# Fitting a minibinder to a greasy helical surface

How does a small protein cover a patch of methionine, leucine and phenylalanine when charged groups lie close by? Nonpolar side chains offer few directional bonds to fix a partner in place, and charges are costly to bury. That is the problem posed by this site on an SCP2 domain-containing protein from an Acidimicrobiales bacterium. Every structure and binding outcome here is a computer prediction, with nothing measured at the bench.

Target sequence: MSPYPFLSPEWIEAAQAIREEYRDQVPPPTIVVRANVVLRDVPFGDGELYGFVDTSDGAMILEPGALDDPEVTITTDYATAHALFVSQDASKLMESFMLGKILITGDVAKVLALSPKVEPDQASLAQEIGERLEAITAG

Starting binder sequence: NRLEEYRQELDFFFEFEEEYGDKMDERLLDLFVRFIRRIRRAIRADDDDDEENRALEALVERALRIFRRLRRRRRRRRQ

Backbone model:
């Protein structure tokens, strides 16, 4: 397995393929979130990444670009985003916010909605998907 | 605008505690109290003694009560 840098174009393509494999097994999002994400200090490309999360159409969309009318905008650096991806832990999100590593503009309550709430009967599926995503991620 | 930022920060904490309060470990609790004390110092350094400052101070006191409750629960679990 040749892992890819987190959020590189190759990583995104591989992550999308993994999510497609589980499409019929994962329940749709129950909370509507429209969020823009801005990453700075990215070690590839031009040093910045722009992406968005949109669950308003019943599926979780995470794609490059920006929404025109987001509910919230989250700005952080690549290292912080990578650490949060590795941890998969809402406590680490709060810690990063309190340390000043994350700037949140807009409806801050929506940020917690982005943290997955895994029902006990879906914990093993969520763990399996997380392990697959970790396997494609360098570092 | 500065006071609105403090209110948003406190609101984020209250929502986080409601959802994840049982998962706050000792390190996170230490960060929380420093965070709340920073806000309290900023409010008290503001020479404006108005209704918004008093409302924010009340939110700070509520946050500190939550912190003491959470720390008491952790001490009981550690025995």
């Amino acid at each position: 397995m040749s892992p890819y840098p987190f959020l590189s174009p190759e990583w995104i393509e591989a992550a999308q393929a993994i999510r497609e494999e589980y499409r019929d097994q994962v329940p749709p999002p129950t909370i509507v979130v429209r969020a823009n994400v801005v990453l700075r200090d990215v070690p590839f490309g031009d040093g910045e990444l722009y992406g968005f999360v949109d669950t308003s159409d019943g599926a979780m969309i995470l794609e490059p670009g920006a929404l025109d009318d987001p509910e919230v905008t989250i700005t952080t650096d690549y290292a912080t985003a990578h650490a949060l991806f590795v941890s998969q832990d809402a406590s680490k999100l709060m810690e990063s916010f309190m340390l000043g590593k994350i700037l949140i503009t807009g409806d801050v309550a929506k940020v917690l909605a982005l943290s997955p709430k895994v029902e006990p009967d879906q914990a093993s599926l969520a763990q399996e998907i997380g392990e697959r995503l970790e396997a494609i991620t360098a570092g | 605008n500065r006071l609105e930022e403090y209110r948003q920060e406190l609101d984020f904490f209250f929502e986080f505690e409601e959802e994840y309060g049982d998962k706050m470990d000792e390190r996170l609790l230490d960060l929380f109290v420093r965070f709340i004390r920073r806000i309290r110092r900023a409010i008290r350094a503001d020479d404006d003694d108005d209704e918004e400052n008093r409302a924010l101070e009340a939110l700070v006191e509520r946050a500190l009560r939550i912190f003491r409750r959470l720390r008491r629960r952790r001490r009981r679990r550690r025995q």

The binder has 79 residues, so every residue numbered 90 or above belongs to the target. Each mutant is made from, and compared with, the incumbent, the best design so far. The starting design cannot be placed reliably on the target, so what its residues touch is unknown.

## The binder's helices

Does F12Q, trading an aromatic ring in the first helix for an amide, make a better or a worse binder? A worse one, by prediction. No dependable pose emerges, so contacts cannot tell us why.

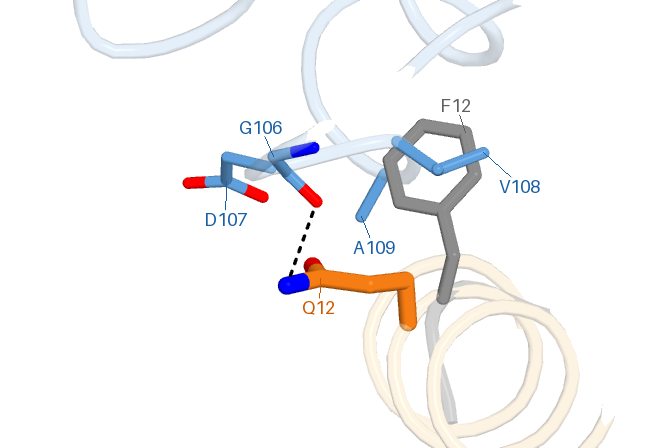
F12Q near target Val108 and Ala109, with the old binder laid onto the new pose, the old side chain gray, the new orange and target residues blue. Throughout, dashed lines are the polar contacts of just the one model drawn; the discussion ignores those that don't recur across predictions.

What do F12I, F16V and K23H in the first helix, with R27A in the second, do to affinity? They lower the predicted affinity. The placement remains uncertain, and no single edit can be blamed.

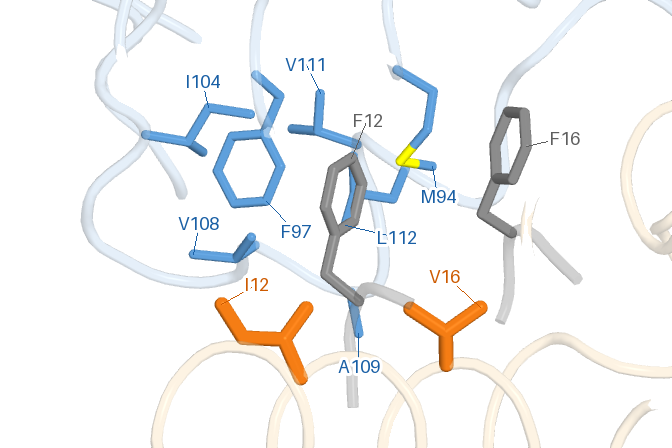
F12I and F16V with target Met94, Phe97 and Leu112.

True or false: R27E, a charge reversal, and L59M, in the third helix, together favor binding? False; modelled binding is about the same. Neither new side chain keeps in touch with the target, and the incumbent stays.

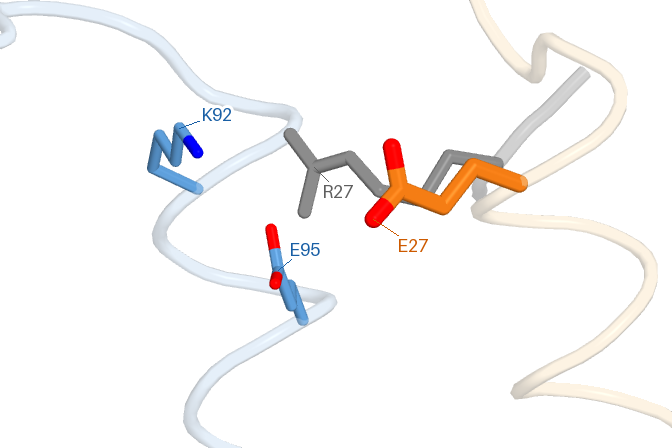
R27E with target Lys92 and Glu95.

Suppose we make that arginine nonpolar with R27L: what happens to binding? It is predicted to decrease. The lost charge may matter, but there is no trustworthy pose, and the previous mutant tolerates a reversal.

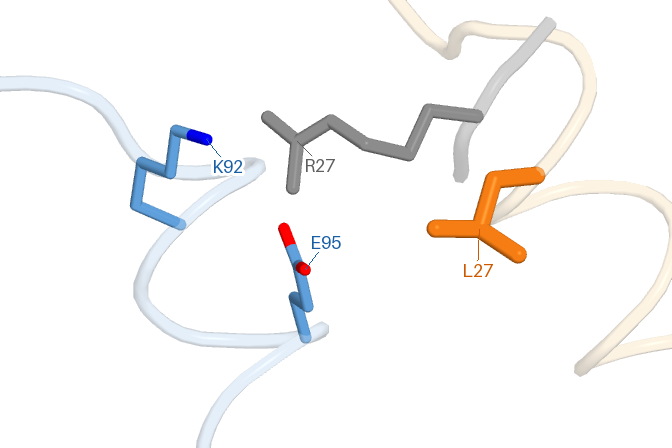
R27L with target Lys92 and Glu95.

Is the binder better or worse with F12E, E15F, R27S and L28H? Worse, as computed. An acid and a ring swap places on the first helix, but the unresolved docking offers no explanation.

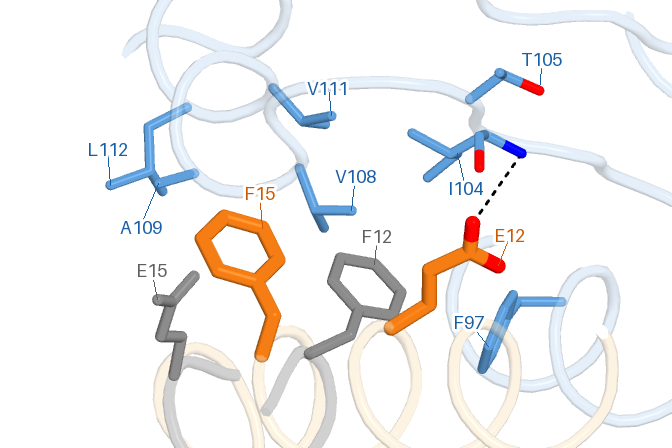
F12E and E15F with target Phe97, Val108 and Leu112.

What does L28F, enlarging a second-helix leucine, do to affinity? It leaves the expected affinity roughly unchanged. The extra bulk does not settle where the binder sits, and the edit is dropped.

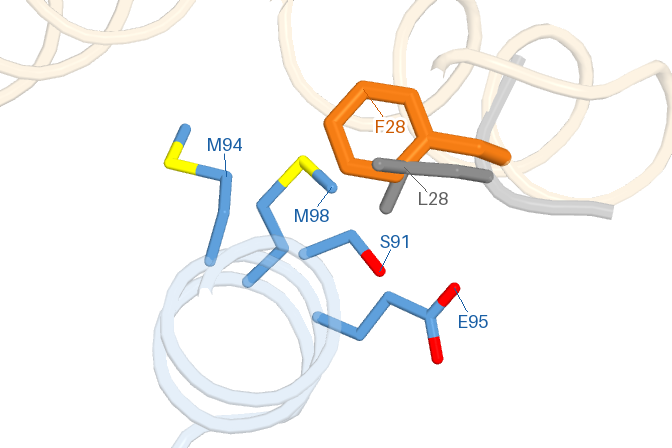
L28F with target Ser91, Met94 and Glu95.

Is it true that F12Y with E19A, adding a hydroxyl and removing an acid, favors binding? No; the pair is predicted to disfavor it. The geometry is again too doubtful to supply a reason.

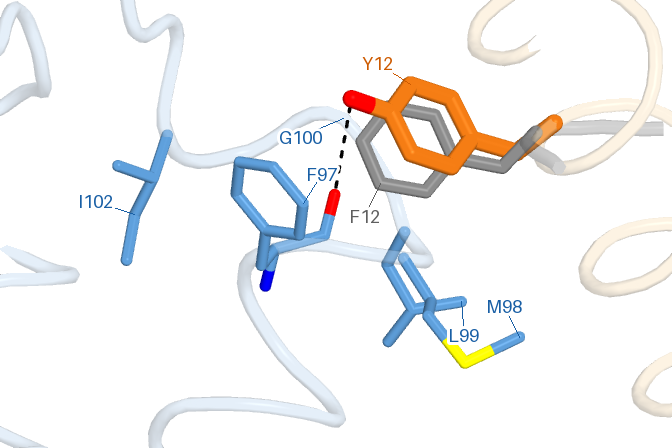
F12Y near target Phe97 and Met98, with the old binder laid onto the new pose.

If we introduce N1S at the chain's start and L31K in the second helix, what happens? Computed binding stays put, and so does the incumbent. With the binder still unplaced, we learn little about either position.

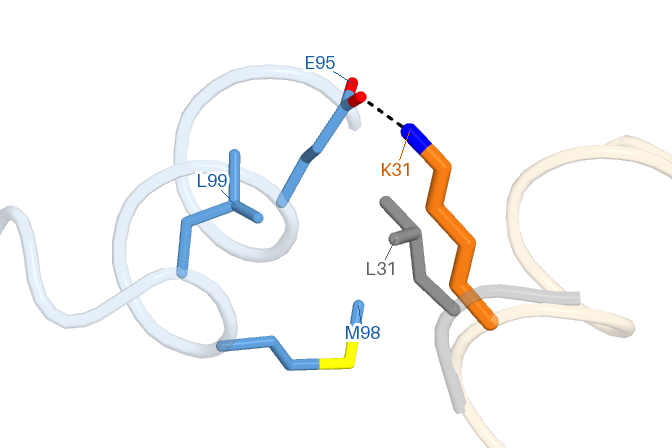
L31K with target Glu95, Met98 and Leu99.

Would you call the binder better or worse after F13N and K23I? The prediction says worse. The first helix loses one nonpolar side chain and gains another, with no reliable contacts to separate their effects.

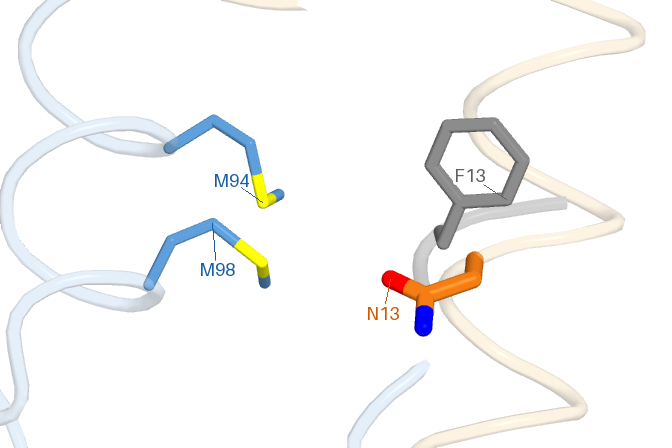
F13N with target Met94 and Met98.

How does F16S, replacing a first-helix ring with a small polar group, affect affinity? It lowers the modelled affinity. Perhaps this position needs nonpolar bulk, though no firm pose supports that inference.

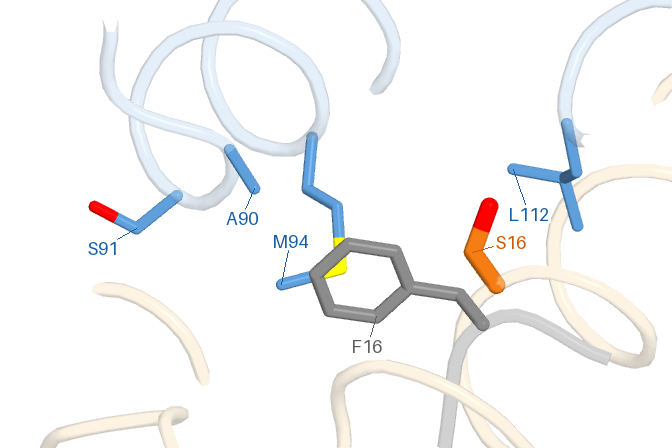
F16S with target Ala90, Met94 and Leu112.

True or false: F16L, together with F67Y in the third helix, favors binding? True, and by a large predicted margin; this mutant becomes the incumbent. The binder now has a definite seat, with Leu16 nestled against target Leu93, Met94, Phe97 and Leu112, while Tyr67 makes no lasting contact. Leucine plausibly fits where phenylalanine is too bulky and serine too small and polar, although neither edit is tested alone.

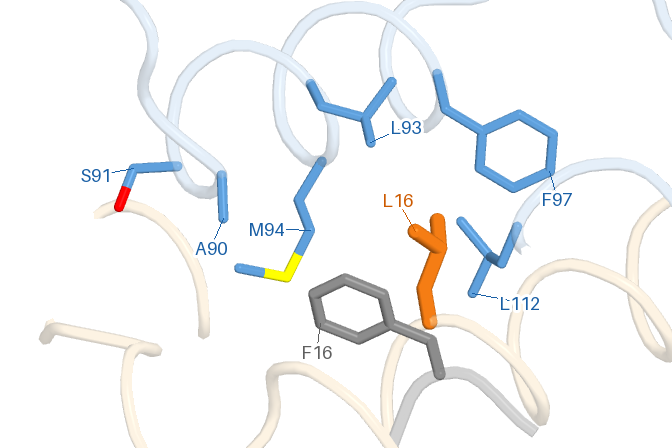
F16L with target Leu93, Met94, Phe97 and Leu112.

## The first helix against the target

Binder Gln8 rests on target Thr105 and hydrogen-bonds to the Gly106 backbone, while Tyr20 covers Ala90 and Met94. What happens if we introduce Q8F and Y20V? Predicted binding decreases. Phe8 meets Val108, and Val20 touches Ala90, Ser91 and Met94. Binder Phe13, Glu17 and Glu19 gain contacts, but Glu15 leaves Ala109, Leu28 leaves Met94 and Leu31 leaves Met98. The binder seems to shift, at some cost to its second helix.

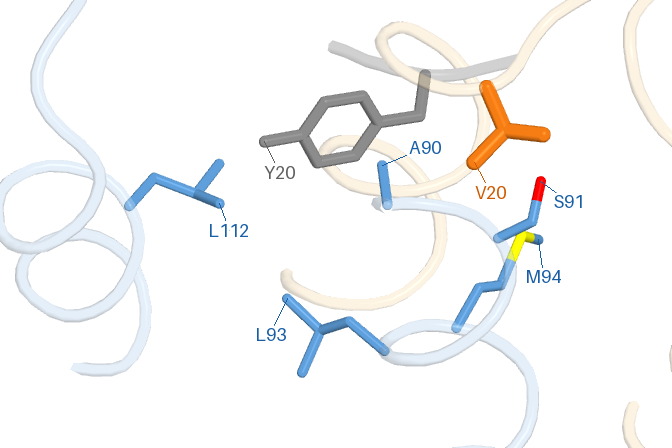
Y20V with target Ala90, Ser91 and Met94.

Binder Glu15 lies against target Ala109, so does E15A make a better or a worse binder? A worse one, the model says. Ala15 only grazes Leu112, and binder Leu16 loses its contact with that residue. The longer side chain may help seat this stretch of helix.

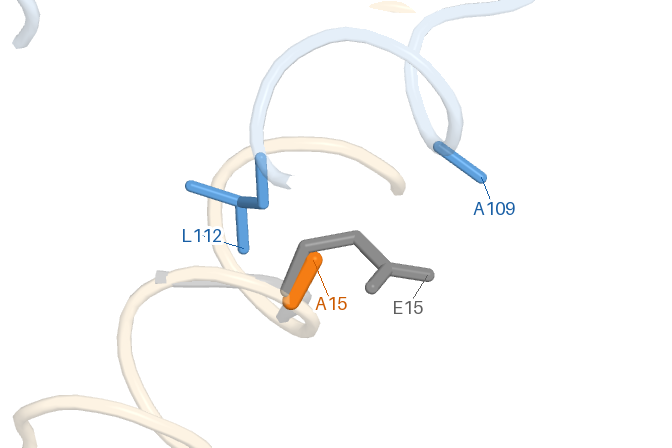
E15A with target Ala109 and Leu112.

Binder Phe12 sits among target Phe97, Ile104, Val108, Val111 and Leu112; Phe13 and Phe32 touch Met98, and Glu15 touches Ala109. What do F12I, F13Y, E15Q and F32I do to affinity? They lower the predicted affinity sharply. Tyr13 and Ile32 keep Met98 and Gln15 moves to Leu112, but Ile12 no longer reaches Val111 or Leu112. Gln8 loses its hydrogen bond, and Leu16 parts from Leu93 and Leu112. Isoleucine may underfill the ring's place at position 12, though any of the four edits could contribute.

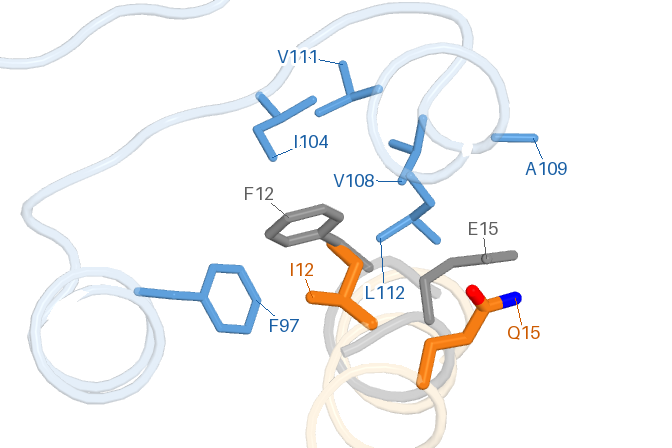
F12I and E15Q with target Phe97, Ile104, Val108 and Leu112.

## The second helix and the rim of the site

Binder Leu31 leans on target Glu95, Met98 and Leu99. True or false: L31E favors binding? False; it is expected to disfavor it. Glu31 keeps Met98 and Leu99 but leaves Glu95, and binder Leu28 slips off Met94. Repulsion between the two glutamates is a likely cause, along with the loss of nonpolar surface.

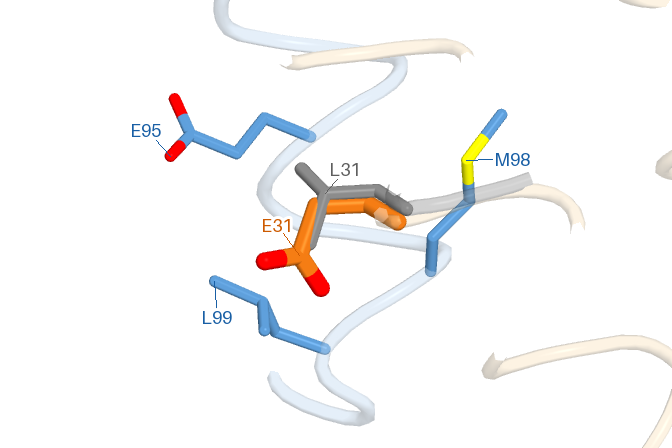
L31E with target Glu95, Met98 and Leu99.

Return to binder Gln8, which touches target Thr105 and bonds to the Gly106 backbone. What happens with Q8T? Computed binding increases, and we have a new incumbent. Thr8 gives up both contacts to lie against Val108, while Leu16 loses Leu112. A short branched side chain on a nonpolar neighbor may be worth more than a flexible one whose hydrogen bond competes with water.

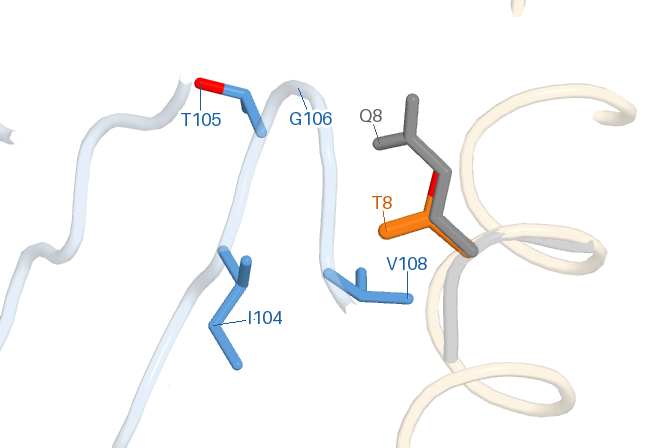
Q8T with target Thr105, Gly106 and Val108.

Binder Glu19 touches target Leu112 and forms a salt bridge with Lys117, while Leu31 still covers Glu95, Met98 and Leu99. Do E19R and L31K give a better or a worse binder? Worse, by prediction. Yet Arg19 hydrogen-bonds to the backbone of Leu112 and Ser115 and lies along Leu112 and Lys117; Lys31 pairs with Glu95 and keeps Met98; and Leu16 regains Leu112. Losing the Leu99 contact or the Lys117 salt bridge may outweigh these gains.

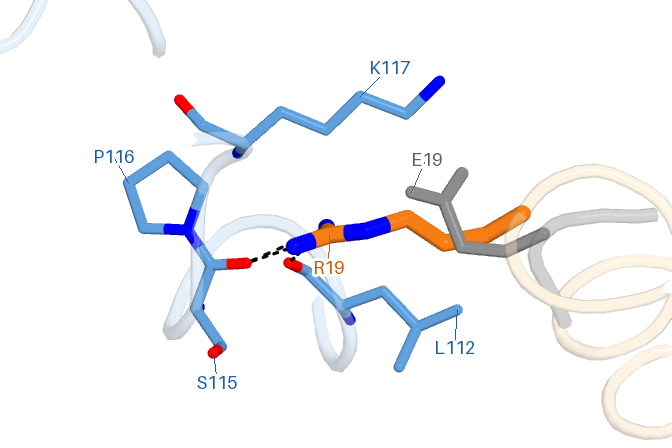
E19R with target Leu112, Ser115 and Lys117.

The incumbent pairs Glu19 with target Lys117, and Arg27 with target Glu95. What do E19I and R27E do to affinity? They lower the modelled affinity greatly. Neither replacement holds on to the target, Leu16 loses Leu93, and Phe32 loses Met98. Removing both salt bridges and placing an acid near Glu95 probably loosens the nonpolar packing too. The earlier tolerance of R27E comes from a design with no defined interface to disturb.

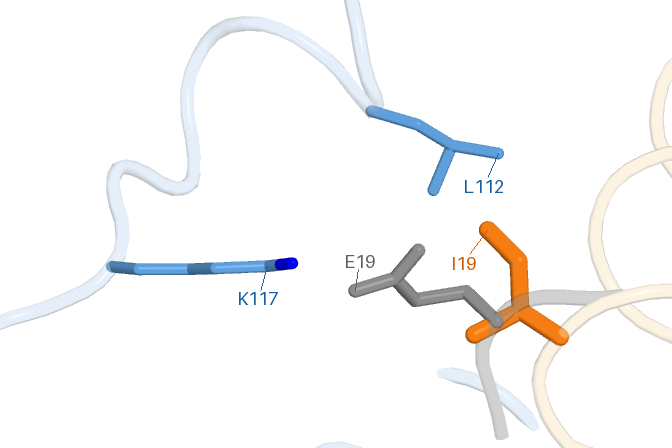
E19I with target Leu112 and Lys117.

Binder Phe13 touches target Met98, Glu19 engages Leu112 and Lys117, and Asp22 and Asp50 have no regular target partner. True or false: F13M, E19R, D22E and D50P favor binding? True, as predicted, and all four are kept. Met13 reaches both Phe97 and Met98, Arg19 rests on Leu112 and bonds to its backbone and that of Ser115, and Leu16 recovers Leu112. Glu22 and Pro50 form no persistent contacts. Flexible methionine and arginine's hydrogen bonds could both help, but E19R also appears in a losing mutant, and no edit can claim the gain alone.

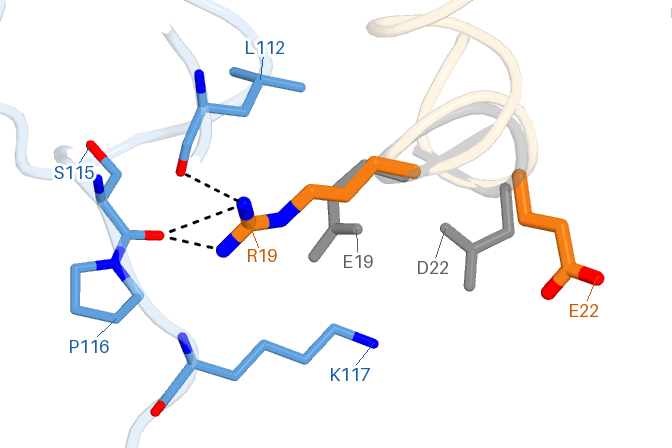
E19R and D22E with target Leu112, Ser115, Pro116 and Lys117.

## The whole interface

This last incumbent is the best design, carrying Q8T, F13M, F16L, E19R, D22E, D50P and F67Y. It is predicted to bind far better than the start, with a confidently modelled interface.

Final binder sequence: NRLEEYRTELDFMFELEERYGEKMDERLLDLFVRFIRRIRRAIRADDDDPEENRALEALVERALRIYRRLRRRRRRRRQ

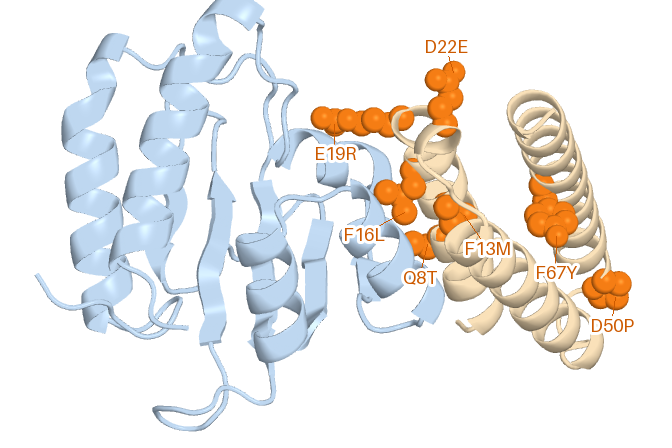
The final complex, with the target pale blue, the binder pale orange and side chains that differ from the start as orange spheres.

So what does this target want? The predictions favor a fitted nonpolar face on two helices. On the first, binder Phe12 spans target Phe97, Ile104, Val108, Val111 and Leu112, with Leu16 beside it on Leu93 and Met94, Met13 on Phe97 and Met98, and Tyr20 on Ala90 and Met94. On the second, Leu28, Leu31, Phe32 and Phe35 cover the target helix around Met94 and Met98.

At the rim, the predictions favor a compact threonine at binder position 8 and glutamate over alanine at 15. The favored designs also keep a long charged side chain at 19, reaching target Lys117 or the nearby backbone, and arginine at 27 opposite Glu95. They argue against polar replacements at 12 and 16, acids facing Glu95, and giving up both salt bridges together. Trading Leu31's nonpolar cover for a new salt bridge also looks unpromising, although that lesson, like several here, rests on edits made in combination.